Researcher: The target is a STAS domain-containing protein from Synechococcus lacustris.

Target sequence: LKSFKLYCPMRITKGGHQEWQIVFIEGAVDSKTSSELRAFLDIEVSHEMPVALELSKVPFMSSAGLRTLLLLHQKTKNAGTQLALVGMVNEIIETMRITGFLQHFTLIDSVELLPST

Starting minibinder: QFFEEFESEGFVERLLNGTPEEKEEAFAEFYMEMLAELDGDEEEFAEIAKPLPPDIAEKFMEVFRKYAETGDTEEVFEAFREAYADYIRKAAQ

Modeller: All structures and binding effects here are computed predictions, not experimental findings.

Researcher: Rate the substitutions V12L, L15F and I48E in the binder: do they help, hurt or make no difference?

Modeller: They are predicted to hurt badly. In the starting design, binder V12 rests on target F60 and E91, L15 on target T95 and I98, and I48 on target Q74 and F101. The variant cannot be placed reliably. Crowding in the first helix or a charge beside that F101 ring could be responsible.

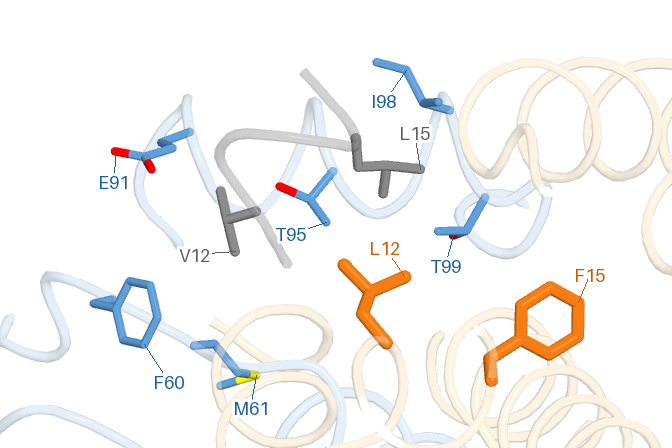
V12L and L15F overlaid on the earlier pose near target F60, E91, T95 and I98, with old side chains gray, new ones orange and target residues blue. In every panel, a dashed line is a polar contact in that particular model; the text follows the consensus of the predictions, so the two can differ.

Researcher: Suppose E4K, E33R and L38F are introduced. What happens to binding?

Modeller: It probably weakens sharply, with no dependable pose. Binder E33 hydrogen-bonds to target S63 and forms a salt bridge with target R67, so arginine could turn attraction into repulsion. Binder E4 and L38 only graze the target.

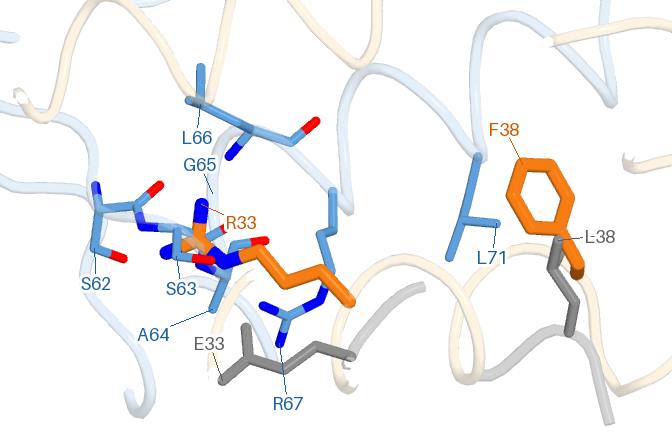
E33R and L38F overlaid near target S63, R67 and L71.

Researcher: Do E44Q, E47R and L52N leave binding intact?

Modeller: No, the prediction is a severe impairment and an uncertain placement. Two acids disappear, including binder E47, which pairs with target K77. Polar asparagine also seems a poor replacement for the leucine lying against target G100.

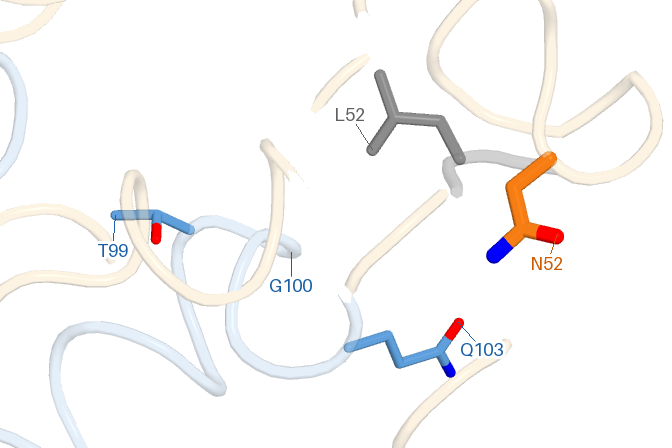
L52N overlaid near target T99, G100 and Q103.

Researcher: Report the expected outcome of L16I, F27K and E47G relative to the running best.

Modeller: Likely much impaired, with the pose unresolved. Binder L16 sits against target E91 and E94, and F27 against target T99. Lysine replaces that ring with a flexible charge, while glycine removes the salt bridge to target K77 and may loosen the binder's third helix.

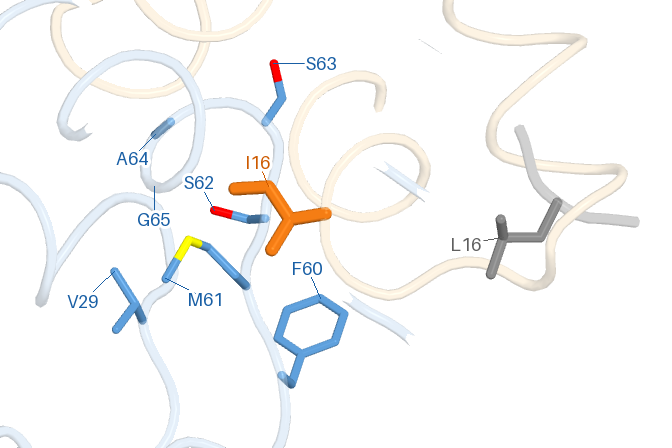
L16I overlaid near target F60, M61 and S62.

Researcher: How do L15Y, M34Q, I48L and Y87L rate?

Modeller: They are predicted to hurt greatly, and no trustworthy pose emerges. The original residues all press on the target: L15 on its T95 and I98, M34 on its R67, I48 on its Q74 and F101, and Y87 on its G100. With so many shapes altered, the cause cannot be singled out.

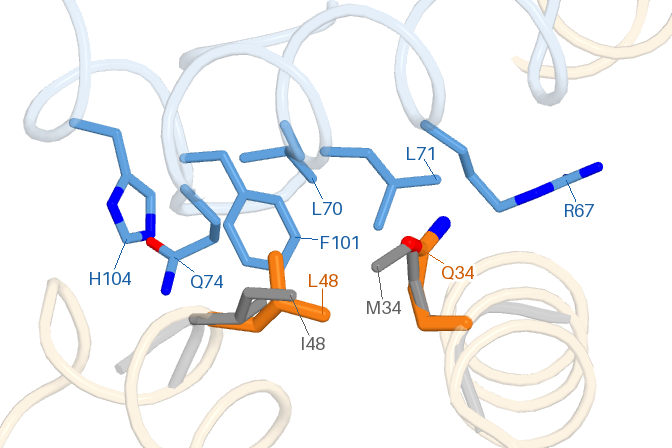
I48L and M34Q overlaid near target R67, Q74 and F101.

Researcher: Suppose the binder takes E7Q, E33K, L38E and P51A. What follows?

Modeller: Binding probably weakens, and the placement is again doubtful. Lysine at binder position 33 reverses the charge facing target R67, and alanine offers less surface than proline to target H104. Binder E7 and L38 have little or no contact to lose.

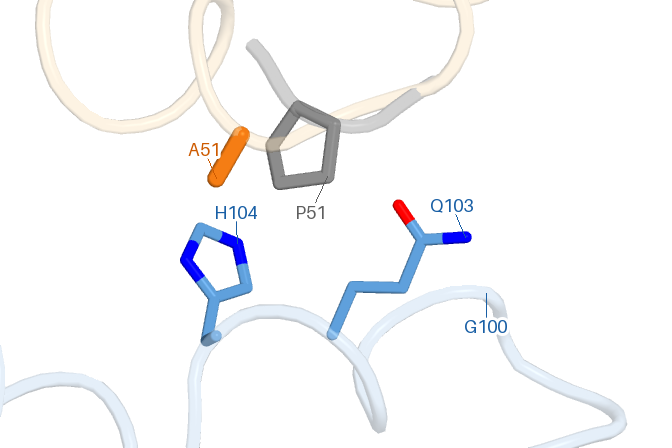
P51A overlaid near target G100, Q103 and H104.

Researcher: Does binding survive F27H, E37N, E44T and P51R?

Modeller: No, it is predicted to suffer heavily, without a settled pose. Binder E37 forms salt bridges with target R38 and R67, which neutral asparagine cannot keep. Removing acids and adding arginine plausibly suits this basic patch poorly, though the more polar ring facing target T99 may also matter.

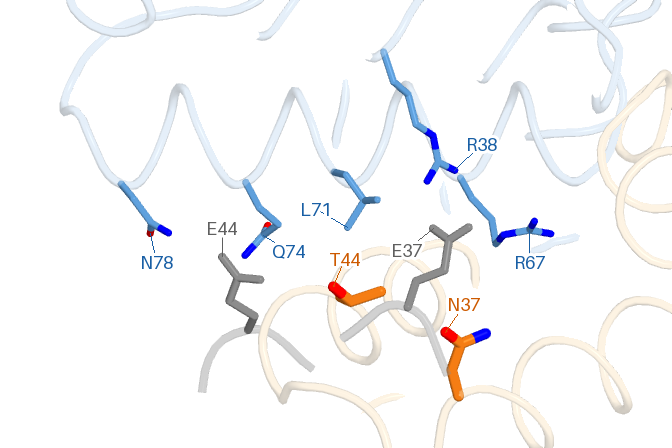
E37N and E44T overlaid near target R38, R67 and Q74.

Researcher: What is expected of E9R, N17Y and P51F against the running best?

Modeller: Binding is likely improved, and this becomes the running best. Where binder P51 rests only on target H104, phenylalanine reaches target L70, H73, Q74 and F101 too. The pose shifts: binder F27 gains target I98, while binder F11 leaves target S63 and L66, and binder F30 leaves target R67. Binder R9 makes no lasting contact and Y17 just brushes target E91. The new ring filling a largely hydrophobic patch is the likeliest explanation, though it is not isolated.

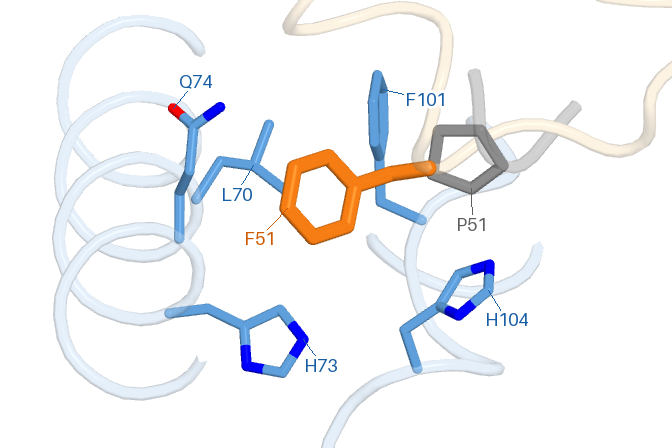
P51F among target L70, H73, Q74, F101 and H104, with the old binder overlaid on the new pose.

Researcher: Rate L15M, K50L and Y84N.

Modeller: They are predicted to hurt badly, leaving the pose uncertain. Binder K50 and Y84 only skim the target, whereas L15 fits against target T95 and I98. Flexible methionine may fit less snugly, or losing the tyrosine may unsettle the binder's fold.

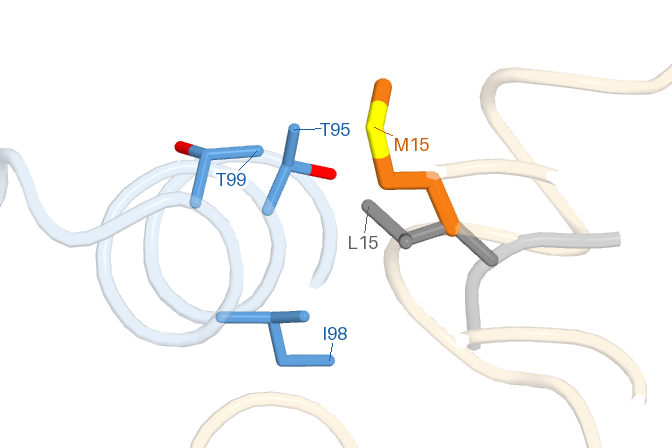
L15M overlaid near target T95, I98 and T99.

Researcher: Suppose F27K, P53N, Y84F and Y87K go in. What happens?

Modeller: Binding probably weakens. Binder K27 keeps target I98 but loses target T99, and positions 84 and 87 give up their light contacts. The pose shifts, bringing binder M34 onto target L70 and binder E44 onto target L71, apparently without compensating. Lysine may cover this uncharged ridge less well than a ring.

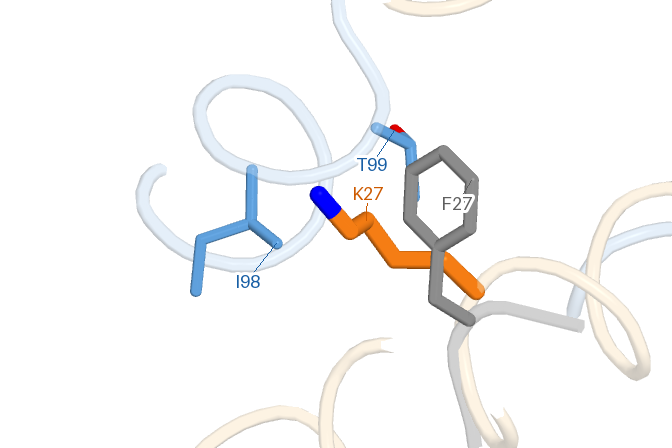
F27K beside target I98 and T99.

Researcher: Do F11Y, L15D and Y84F preserve binding?

Modeller: No, a large loss is predicted. Binder Y11 loses the phenylalanine's contact with target T95, and D15 only grazes target E94, T95 and I98. The pose shifts and binder L52 leaves target G100, while position 84 still skims target I98. A short acid probably suits neither the nonpolar surface nor the neighbouring glutamate.

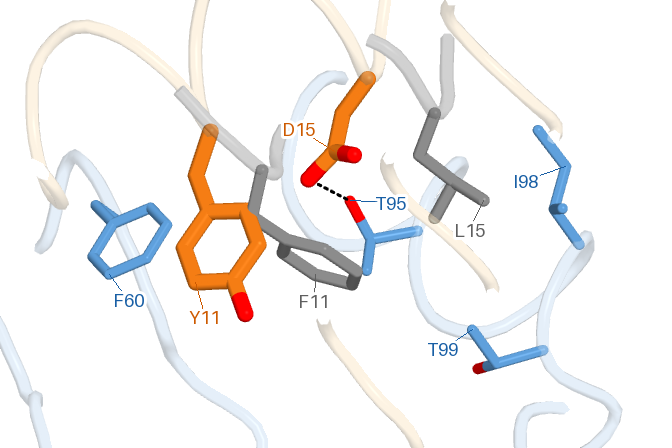
L15D and F11Y near target F60, T95 and I98.

Researcher: Report the expected outcome of F6L, L16V and E33D.

Modeller: Likely comparable to the running best, which stays. The smaller binder V16 keeps target E94 and releases target E91, against which binder Y17 now settles. Binder L52 loses target G100. Position 6 stays off the interface, and in this pose either acid at 33 merely brushes target S63.

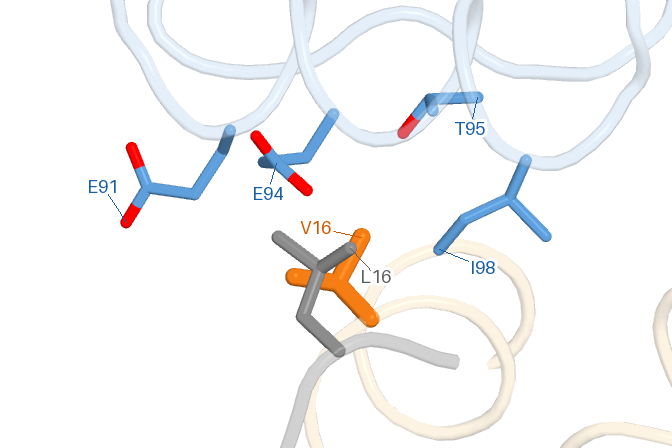
L16V beside target E91, E94, T95 and I98.

Researcher: Do S8E, L16V, A68V and Y87Q help, hurt or do neither?

Modeller: They are predicted to help, and all carry forward into the running best. Binder E8 lightly touches target F60, V16 again keeps only target E94, V68 is off the interface, and Q87 drops the tyrosine's faint contacts. These changes don't explain the gain, and L16V also appears in the preceding neutral trial.

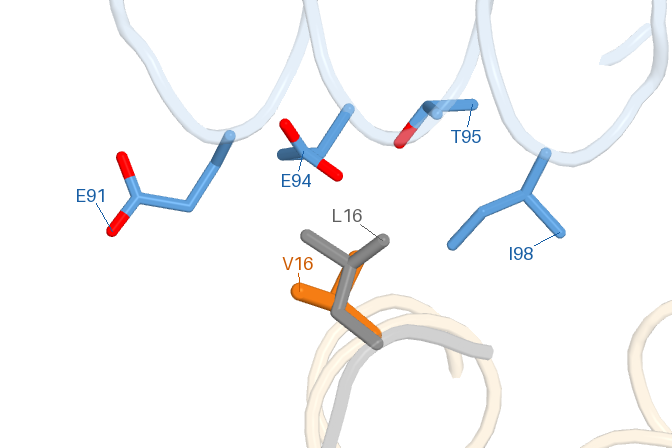
L16V near target E91 and E94.

Researcher: Suppose F3A, F27W and E47Q are added. What then?

Modeller: Binding probably weakens. Binder W27 keeps its packing on target I98 and hydrogen-bonds to that residue's backbone, but loses target T99. Binder Y17 also loses a hydrogen bond to target E91 that it makes in the running best. Tryptophan may be too bulky, although the other substitutions, with little or no target contact, could contribute.

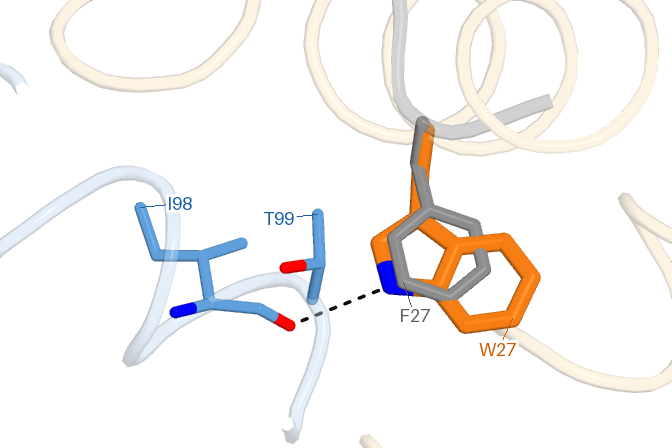
F27W beside target I98 and T99.

Researcher: Is binding intact after L15Y, F30K, E33K and Y84W?

Modeller: No, it is predicted to fall steeply, with no credible placement. Binder F30 lies against target S63, L66 and T99, where lysine would probably bury a charge. The set also enlarges binder L15 and replaces E33, which in the running best hydrogen-bonds to target S63.

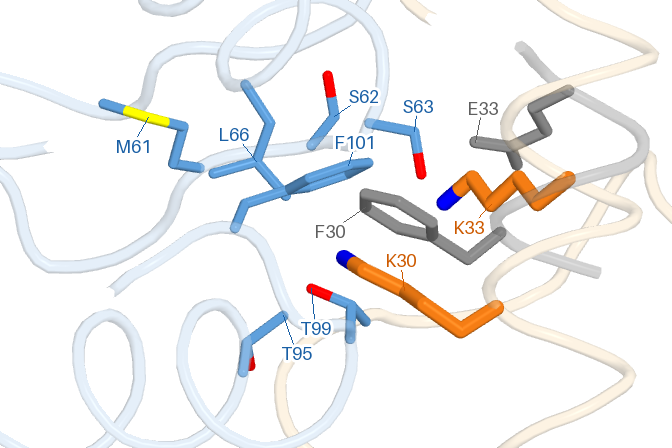
F30K and E33K overlaid near target S63, L66 and T99.

Researcher: How are E8Q, Y17W and E33D expected to compare with the running best?

Modeller: Binding is likely impaired. Binder Q8 sits more firmly on target F60, but W17 loses the tyrosine's hydrogen bond to target E91, and the shorter D33 loses the one to target S63. Those losses may outweigh the packing. E33D appears in an earlier neutral trial, but there it has no such bond to break.

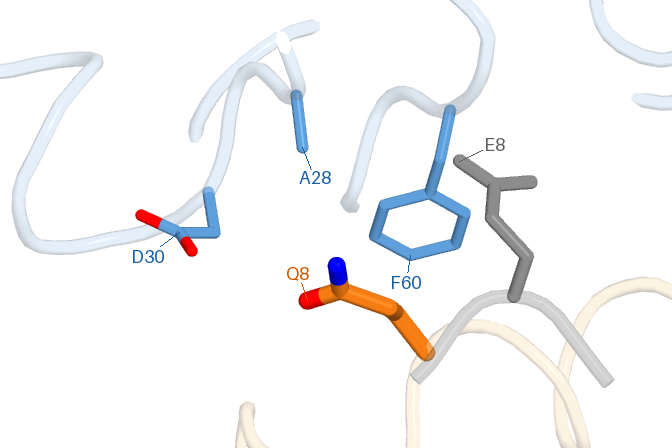
E8Q near target A28, D30 and F60, with the old binder overlaid on the new pose.

Researcher: Rate Q1N, E4W, E37N and F51S.

Modeller: They are predicted to hurt greatly, and the pose becomes unreliable. Serine is too small to cover target L70, H73, F101 and H104 as binder F51 does. Binder E37 bonds to the backbone of target A64 and pairs with target R67, and asparagine removes its charge. Either loss could matter, while binder positions 1 and 4 make no lasting contact.

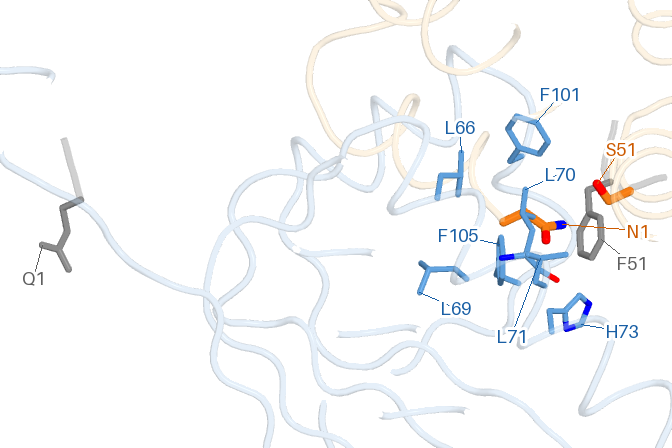
F51S and Q1N overlaid, with target L70, H73 and F101 drawn.

Researcher: Suppose the binder gains V12I, F27Y and F60Y. What happens to binding?

Modeller: It likely improves, giving a new running best. Binder I12 keeps target E91 and, one carbon larger than valine, also reaches target F60. Binder Y27 holds both target I98 and T99, and the binder's own Y60 is off the interface. The added packing is a plausible cause, though not separated from the rest.

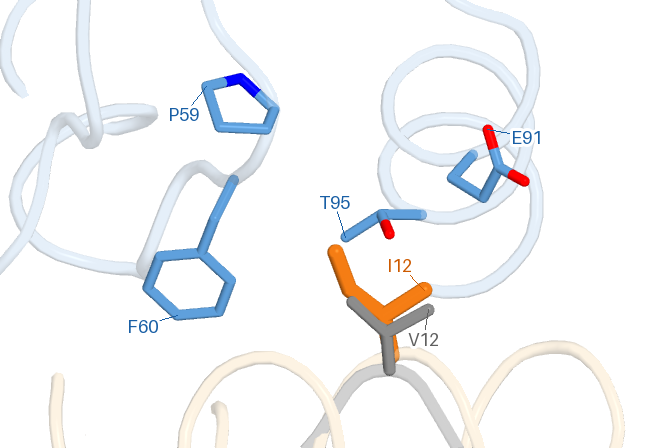
V12I near target P59, F60, E91 and T95.

Researcher: Do E5L, F30L and E44G leave binding intact?

Modeller: No, they are predicted to impair it severely, with no convincing pose. Leucine may underfill the space binder F30 occupies against target S63, L66 and T99. Glycine removes the salt bridge binder E44 now makes with target R67 and may weaken the helix. Binder E5 has no stable target contact.

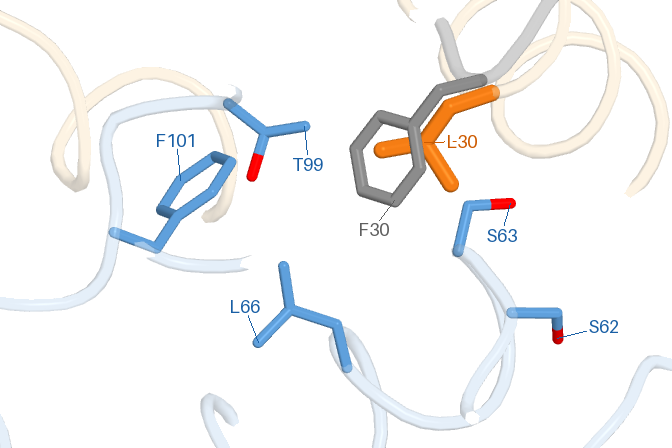
F30L overlaid near target S63, L66, T99 and F101.

Researcher: Which design is best overall?

Modeller: The one combining E9R, N17Y and P51F, then S8E, L16V, A68V and Y87Q, then V12I, F27Y and F60Y. Its predicted binding is far better than the starting design's, and its interface is modelled with confidence.

Final sequence: QFFEEFEERGFIERLVYGTPEEKEEAYAEFYMEMLAELDGDEEEFAEIAKFLPPDIAEKYMEVFRKYVETGDTEEVFEAFREAYADQIRKAAQ

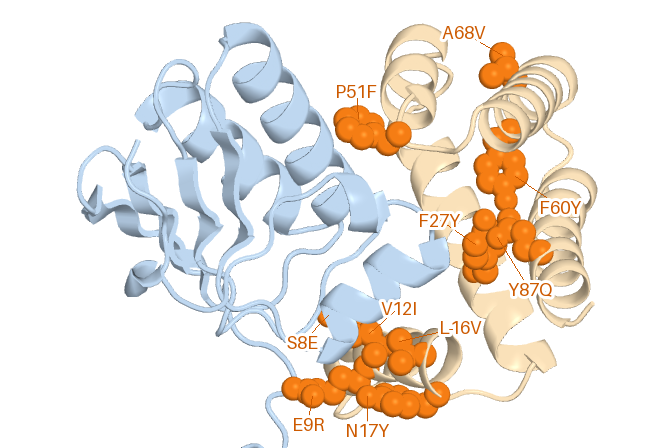
The final complex, with the target pale blue, the binder pale orange and side chains that differ from the start as orange spheres.

Researcher: What does this target want from a binder?

Modeller: Every trial changes several residues, so preferences at single positions are inferences. The predictions favor broad hydrophobic coverage: binder F51 against target L70, H73, F101 and H104, with I48 and L52 alongside, and binder F30 against target S63, L66 and T99. They favor leucine at 15 against target T95 and I98, phenylalanine or tyrosine at 27 across target I98 and T99, and binder F11 and I12 on target F60.

Around that core, they favor binder glutamates at 37 and 44 for target R67, and tyrosine at 17 to hydrogen-bond with target E91. They disfavor sets that put positive charge at binder position 33, put charges into the hydrophobic contacts, shrink the rings at 30 or 51, or replace L15, even with another nonpolar side chain.